# A nanobody against a DUF86 domain-containing protein

The binder covers a mostly helical surface of its target, a DUF86 domain-containing protein from Pseudomonadota, where an acidic stretch runs beside a hydrophobic patch. It is a nanobody (VHH) and makes contact through all three CDR loops. All structures here are predicted, and each effect comes from a computed assessment of the interface, not a measurement.

Target sequence: MSTEYRIPDYLEKIRGLCLDIQAFIDGVSLEEFLDDKCIENAVAMSLIAMGEIVTVIHHKHPEFLLEHKHIPWKYMRGMRNIIAHGYFELDFEVIYETANESIPELLTQINELIDKLDK

Starting binder: QVQLVESGGGLVQTGDSLRLSCAASGRTSGIEGMGWFRQAPGKERELVAAIRSLTGRTYYADFAKGRFTISRDNAKNMLYLRMSSLKPEDTAVYYCAALGPFSITFSVEDIQYWGQGTQVTVSS

Computed backbone of the complex, before any changes:
Amino acid sequence: MSTEYRIPDYLEKIRGLCLDIQAFIDGVSLEEFLDDKCIENAVAMSLIAMGEIVTVIHHKHPEFLLEHKHIPWKYMRGMRNIIAHGYFELDFEVIYETANESIPELLTQINELIDKLDK
Amino acid sequence: QVQLVESGGGLVQTGDSLRLSCAASGRTSGIEGMGWFRQAPGKERELVAAIRSLTGRTYYADFAKGRFTISRDNAKNMLYLRMSSLKPEDTAVYYCAALGPFSITFSVEDIQYWGQGTQVTVSS
Repeated sequence: MSTEYRIPDYLEKIRGLCLDIQAFIDGVSLEEFLDDKCIENAVAMSLIAMGEIVTVIHHKHPEFLLEHKHIPWKYMRGMRNIIAHGYFELDFEVIYETANESIPELLTQINELIDKLDK
Repeated sequence: QVQLVESGGGLVQTGDSLRLSCAASGRTSGIEGMGWFRQAPGKERELVAAIRSLTGRTYYADFAKGRFTISRDNAKNMLYLRMSSLKPEDTAVYYCAALGPFSITFSVEDIQYWGQGTQVTVSS
């Protein structure tokens, strides 16, 4: 796969990761999540991948991030860094909260942004 | 986008109790946690207590444990801090704060929304 991507391509990758996370936790309670290392790591890895995409956008197209400040780009990168560098100190209750609260809102924002760019 | 308005500060005596309130308005659906910070003259802003929206998990600074209680009324979009056994060292401006999406910690750098602050002065 080529590593040369346009902004819509990056947004589609973020959207796909949002959908993956939602699928992983669909019907999963906090108690079930905290007891399932497979689901925990699937969500955590998806969040890492998402933050990495934002880091690439930041380096190649910083003006795009500035034009859409309502999307929490900085915090998505920050979460990637915390997961990647502090996995054994990670509070998986917060990871569960992110998957359940942040991801649906981000998905809405990303869908709106993709629709805007298609016009 | 989110406005936070504190109330309930004032001048009290050592040993008194006081309740701070914070009204949140605007696009509150993006708030994933709320908390209280304080800043004494010449000091950095520090966390007092916080509560996460989904789980209701609470966090307290060491100086607040056993003396302060944070609570939230989701129906009214209100955050409260009940402070008891107040000491002169609790004198500070107290700020309501709100945590946005993808934030892990209640560090000053992660806070997306701040109130204007309310002064609490505890006389000896």

Numbering is sequential along each chain and follows no antibody scheme.

## 1. R57L and Y59N

In CDR2, binder Arg57 forms salt bridges with target Asp91 and Glu93, while binder Tyr59 grazes target Asp91 and Val94. In predicted binding, the R57L/Y59N variant is impaired, and it is dropped. Leu57 only brushes the two acids, and Asn59 has no lasting contact. Lost charge pairing is a likely cause, though the changes are not separated.

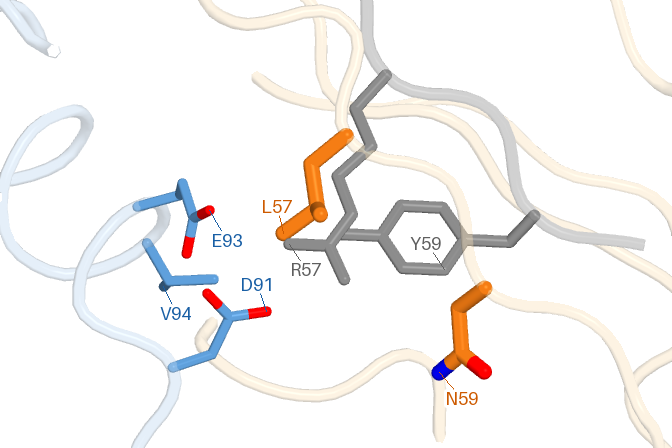
R57L and Y59N near target Asp91, Glu93 and Val94, with old side chains gray, new ones orange and target residues blue. Dashes in these pictures mark polar contacts in a single prediction; only those that persist from model to model count as bonds in the text.

## 2. R57Y

R57Y puts an aromatic ring where binder Arg57 pairs with target Asp91 and Glu93. In the modelled complex, this variant binds far less favorably than the starting design and is discarded. It cannot be placed reliably, so its contacts are unknown. A neutral ring presumably cannot replace arginine's attraction to the acids.

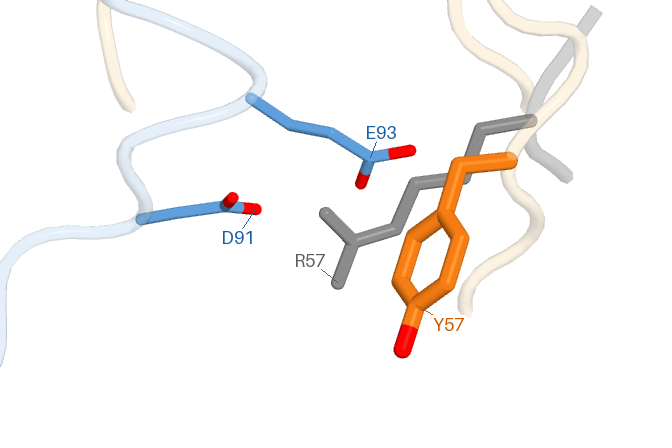
R57Y beside target Asp91 and Glu93.

## 3. Y59F and F102Y

Y59F removes a hydroxyl from binder Tyr59, near target Asp91 and Val94. F102Y adds one to CDR3 Phe102, which nestles among target residues including Met50, Tyr75, Met76, Met79 and Leu106. Predicted binding is greatly diminished, and neither change is kept. No dependable binding arrangement emerges. Burying a hydroxyl in that hydrophobic pocket could be costly, but Y59F may also contribute.

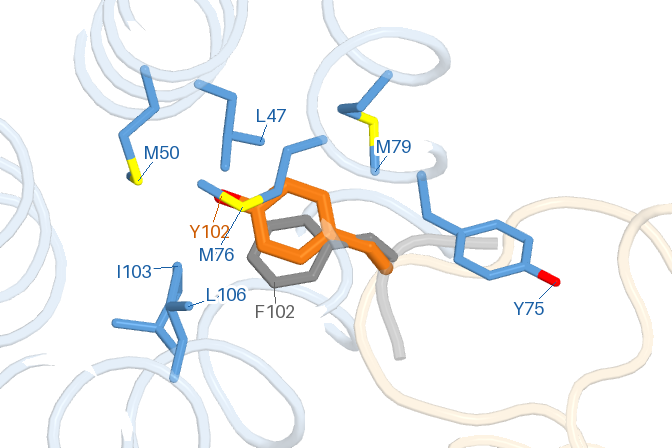
F102Y among target Met50, Tyr75, Met76, Met79, Ile103 and Leu106.

## 4. T55S and P101G

Binder Thr55 in CDR2 touches target Glu93 and hydrogen-bonds to Glu97, while binder Pro101 in CDR3 rests on target Ser102. With T55S and P101G, the binder is expected to bind about equally well, so the starting design stays. Ser55 hydrogen-bonds to both glutamates, and Gly101 makes only glancing contact. The retained hydroxyl may let serine stand in for threonine.

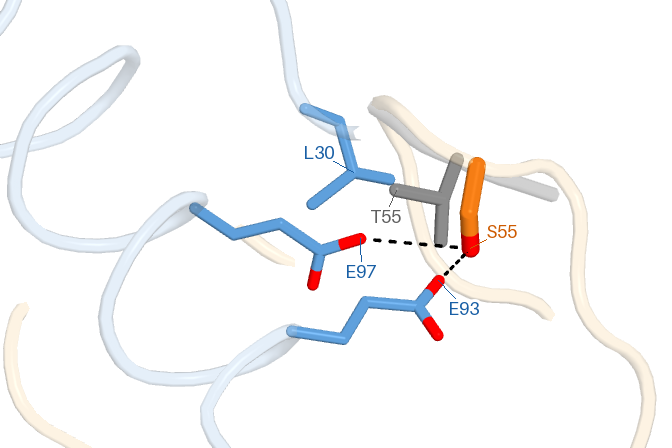
T55S near target Leu30, Glu93 and Glu97.

## 5. R57K

R57K swaps the binder arginine facing target Asp91 and Glu93 for another cation. The computed hold is neither tighter nor looser, and arginine stays. Lys57 keeps the salt bridge to Asp91 and lies against Glu93. Taken with the leucine and tyrosine variants, this suggests that positive charge matters more here than exact shape.

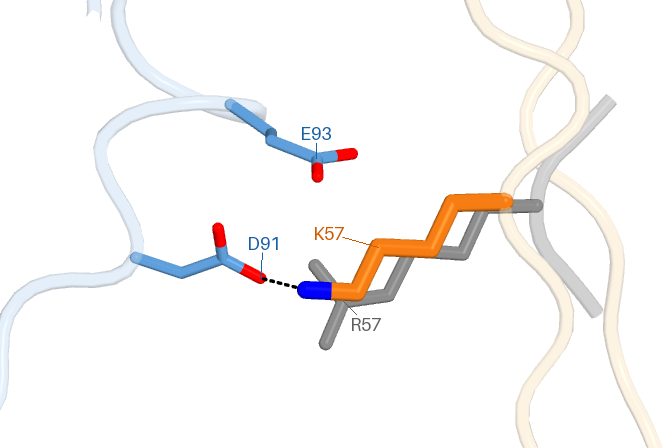
R57K beside target Asp91 and Glu93.

## 6. S103I and I104T

In CDR3, binder Ser103 skims target Tyr75 and Val94, and binder Ile104 lies against target Met79, Ile82 and Val94. With S103I and I104T, predicted binding improves, making this the best design so far.

Ile103 now rests on Tyr75, while Thr104 keeps the Val94 contact. In CDR1, binder Ser29 gains a hydrogen bond to target Glu105. Binder Glu32 gains one to target Thr98, loses one to the target's Ser102 backbone and no longer crowds the like-charged Glu101. Both hydrophobic cover for Tyr75 and reduced repulsion could help, and neither change can be credited alone.

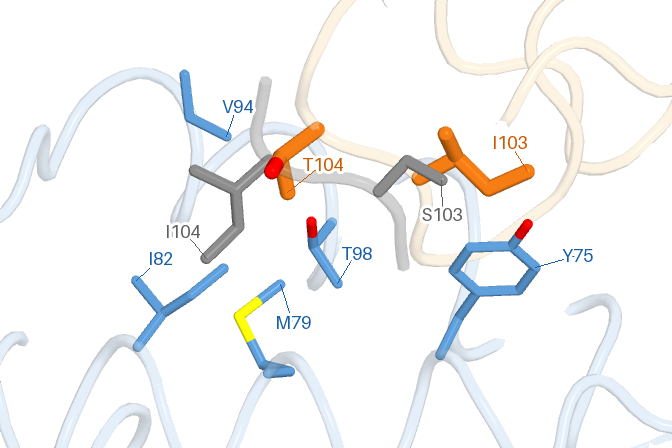
S103I and I104T with target Tyr75, Met79, Ile82, Val94 and Thr98.

## 7. R27D and S29R

Binder Arg27 and Ser29 in CDR1 both meet target Glu105, through a salt bridge and a hydrogen bond respectively. The R27D/S29R variant has weaker predicted binding than the best design so far and is set aside. Arg29 takes over the salt bridge, but Asp27 sits near the same glutamate. That repulsion probably outweighs the new pairing.

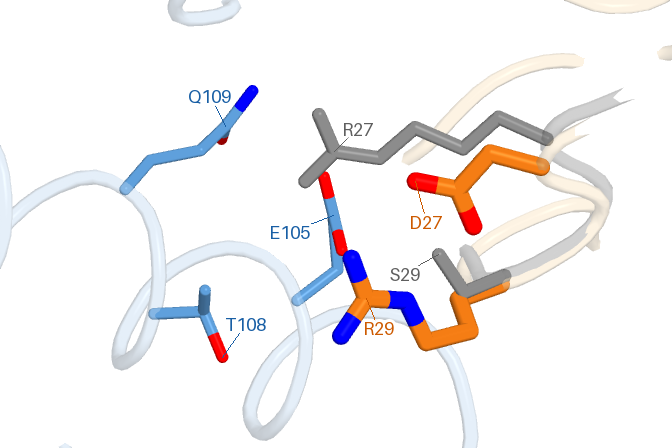
R27D and S29R near target Glu105, Thr108 and Gln109.

## 8. T55N

Binder Thr55 now touches target Leu30, Glu93 and Glu97, with side-chain and backbone hydrogen bonds to Glu97. In the modelled complex, the T55N variant binds far less favorably, so threonine stays. The variant's position on the target is uncertain. The longer amide may not fit where a small hydroxyl side chain does.

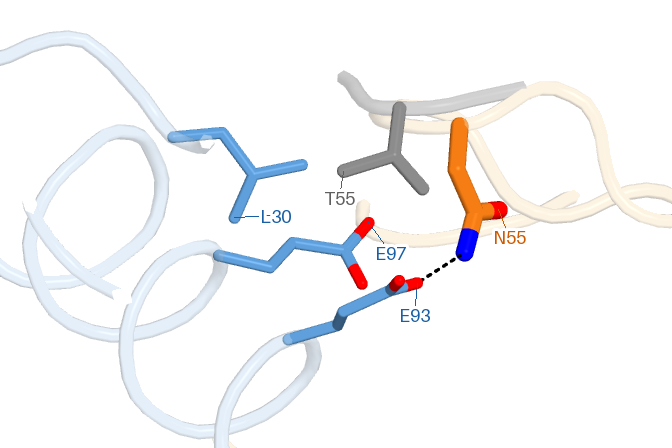
T55N with target Leu30, Glu93 and Glu97.

## 9. I31L

I31L moves a side-chain branch in CDR1, where binder Ile31 scarcely reaches target Glu101. Predicted binding is preserved, and the change is not carried forward. Leu31 is just as peripheral, which probably explains the tolerance. A new hydrogen bond from binder Thr55 to target Glu93 brings no evident benefit.

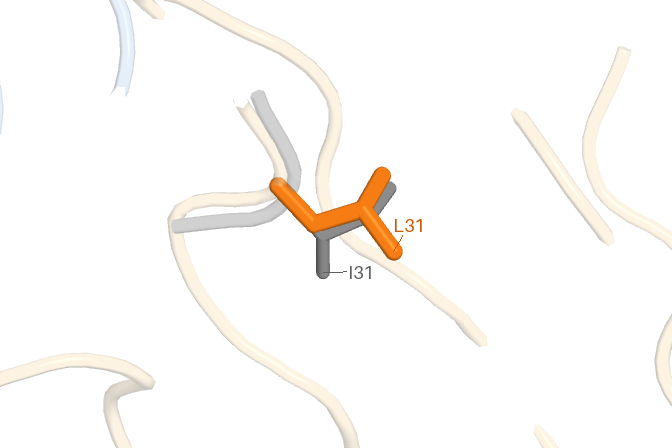
I31L, with no target residue close enough to draw.

## 10. G30R and T55N

Binder Gly30 in CDR1 lightly touches target Glu101, Ser102 and Glu105, while binder Thr55 bonds to target Glu97. If G30R and T55N are made, the binder is expected to bind far worse, and both are dropped. The prediction offers no trustworthy contacts. T55N alone gives a large loss too, so this says little about arginine at position 30.

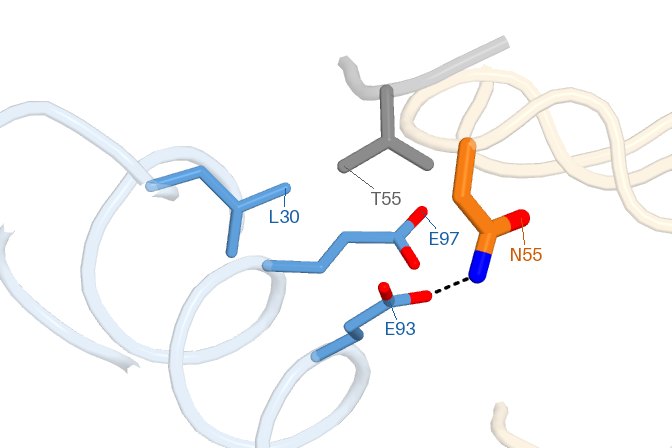
T55N, one of the paired changes, beside target Leu30, Glu93 and Glu97.

## 11. Y59P

Y59P replaces binder Tyr59, which now only brushes target Val94. The computed hold is looser, and tyrosine stays. Pro59 makes no persistent contact. Binder Glu32 leaves target Thr98 and nears the like-charged Glu97, and binder Thr55 loses target Glu93. Proline may distort the backbone supporting CDR2, disturbing contacts some distance away.

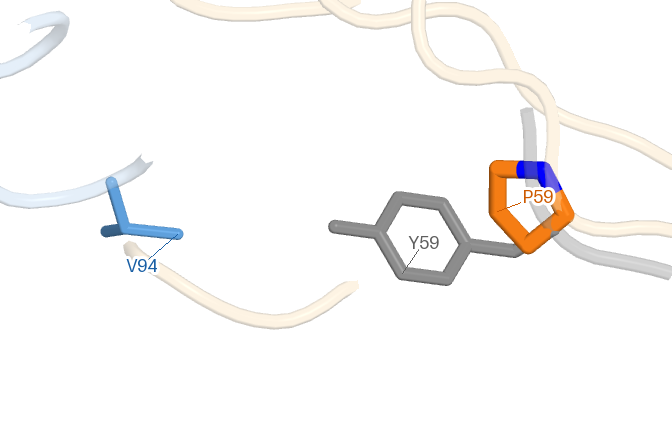
Y59P near target Val94.

## 12. L54V

Binder Leu54 in CDR2 lies against target Tyr96, Glu97, Asn100 and Glu101. With L54V, predicted binding improves over the best design so far, and the change is carried forward.

Val54 still touches Tyr96, Glu97 and Asn100 and adds a backbone hydrogen bond to Glu97. Binder Gly30 gains one to target Glu101, although binder Arg52 loses its salt bridge to target Glu97 and binder Thr55 loses some packing. The shorter side chain may let the loop backbones settle closer to the helix.

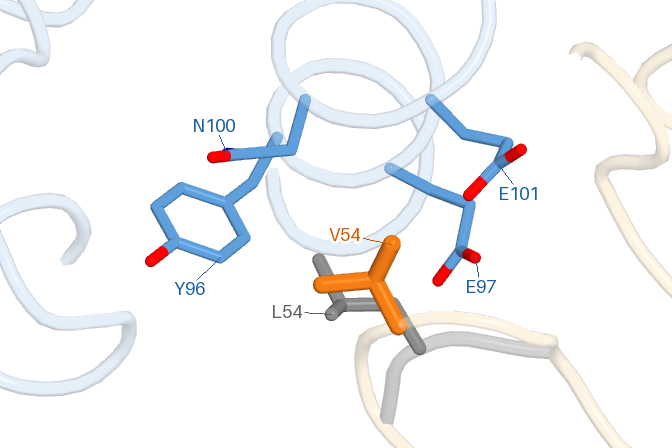
L54V against target Tyr96, Glu97, Asn100 and Glu101.

## 13. E32Y and T55S

Binder Glu32 hydrogen-bonds to target Thr98 and Ser102, while binder Thr55 touches target Leu30 and bonds to Glu97. In predicted binding, the E32Y/T55S variant is severely impaired, and it is rejected. No reliable picture of the complex results. Serine is tolerated in variant 4, so suspicion falls on the bulky tyrosine disrupting Glu32's bonds, though that change is not tested alone.

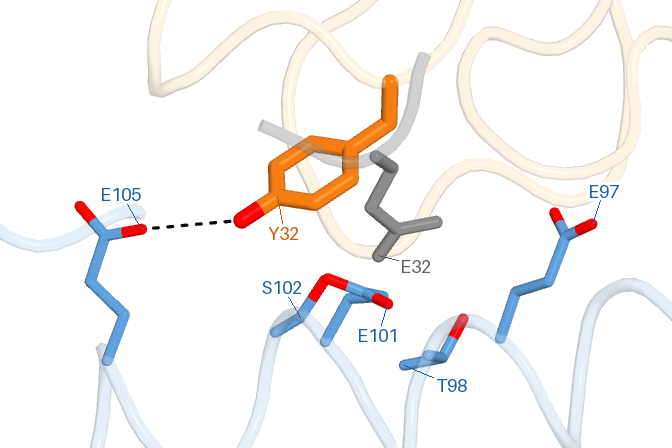
E32Y near target Glu97, Thr98, Glu101, Ser102 and Glu105.

## 14. P101M

Binder Pro101 now makes only faint contact with target Pro72, Tyr75 and Ser102. In the modelled complex, the P101M variant binds more favorably and becomes the best design so far. Met101 lies against target Pro72, Ser102 and Glu105. Since the glycine in variant 4 comes with no gain, added packing is a likelier explanation than simply removing proline's rigidity.

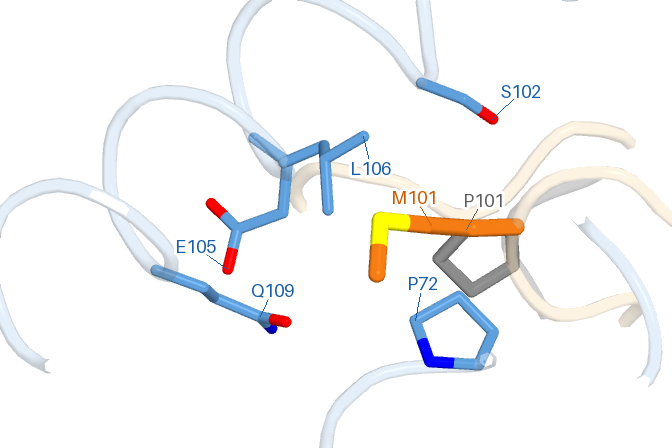
P101M beside target Pro72, Ser102, Glu105, Leu106 and Gln109.

## 15. F102M

F102M replaces the binder ring that fills the target pocket around Met50, Tyr75, Met76, Met79, Ile103 and Leu106. Predicted binding is sharply diminished, and phenylalanine stays. Met102 instead touches target Met79, Ile82, Val94 and Ile95, and its backbone hydrogen bond to target Ser102 is gone. Binder Met101 shifts onto target Tyr75, Met79 and Thr98. A flexible chain apparently cannot anchor CDR3 as the ring does.

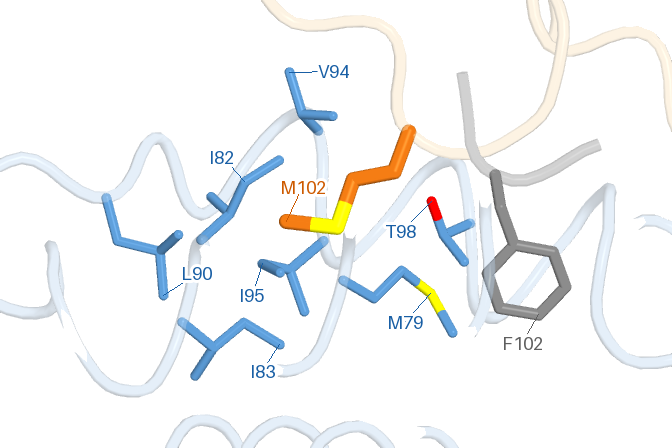
F102M with target Met79, Ile82, Val94, Ile95 and Thr98.

## The resulting design

The best design overall carries L54V, P101M, S103I and I104T. It is predicted to bind far better than the start, and its interface is modelled with confidence.

Final binder: QVQLVESGGGLVQTGDSLRLSCAASGRTSGIEGMGWFRQAPGKERELVAAIRSVTGRTYYADFAKGRFTISRDNAKNMLYLRMSSLKPEDTAVYYCAALGMFITTFSVEDIQYWGQGTQVTVSS

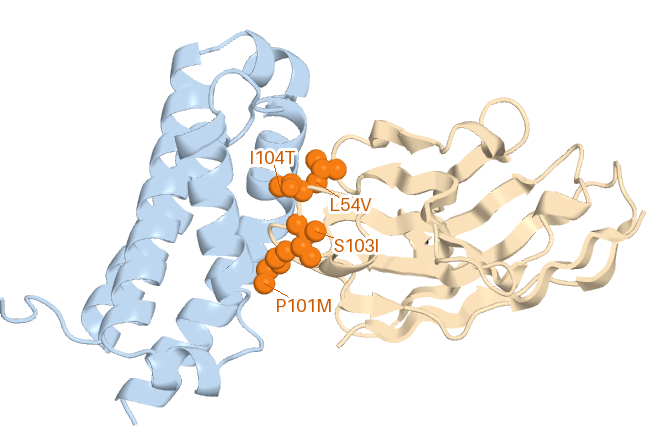
The final complex, with the target pale blue, the binder pale orange and side chains that differ from the start as orange spheres.

## What this target wants from a binder

At the hydrophobic patch, the predictions favor binder Phe102 as the anchor, flanked by Met101 on target Pro72 and Ile103 on target Tyr75. Binder Thr104, tested only alongside Ile103, touches target Met79, Ile82 and Val94 in the final model.

Along the acidic stretch, they favor arginine or lysine at binder position 57 for target Asp91, and binder Arg27 for target Glu105 and Glu112. Around target Glu97, they favor a compact valine at binder position 54 and a small hydroxyl side chain at 55. Binder Glu32, despite its charge, appears worth keeping for its hydrogen bonds to target Thr98 and Ser102.

In the binder, the predictions argue against methionine at 102, asparagine at 55, proline at 59 and losing the positive charge at 57. Tyrosine at 32 or 102 and aspartate at 27 also look unfavorable, though that evidence comes only from paired changes.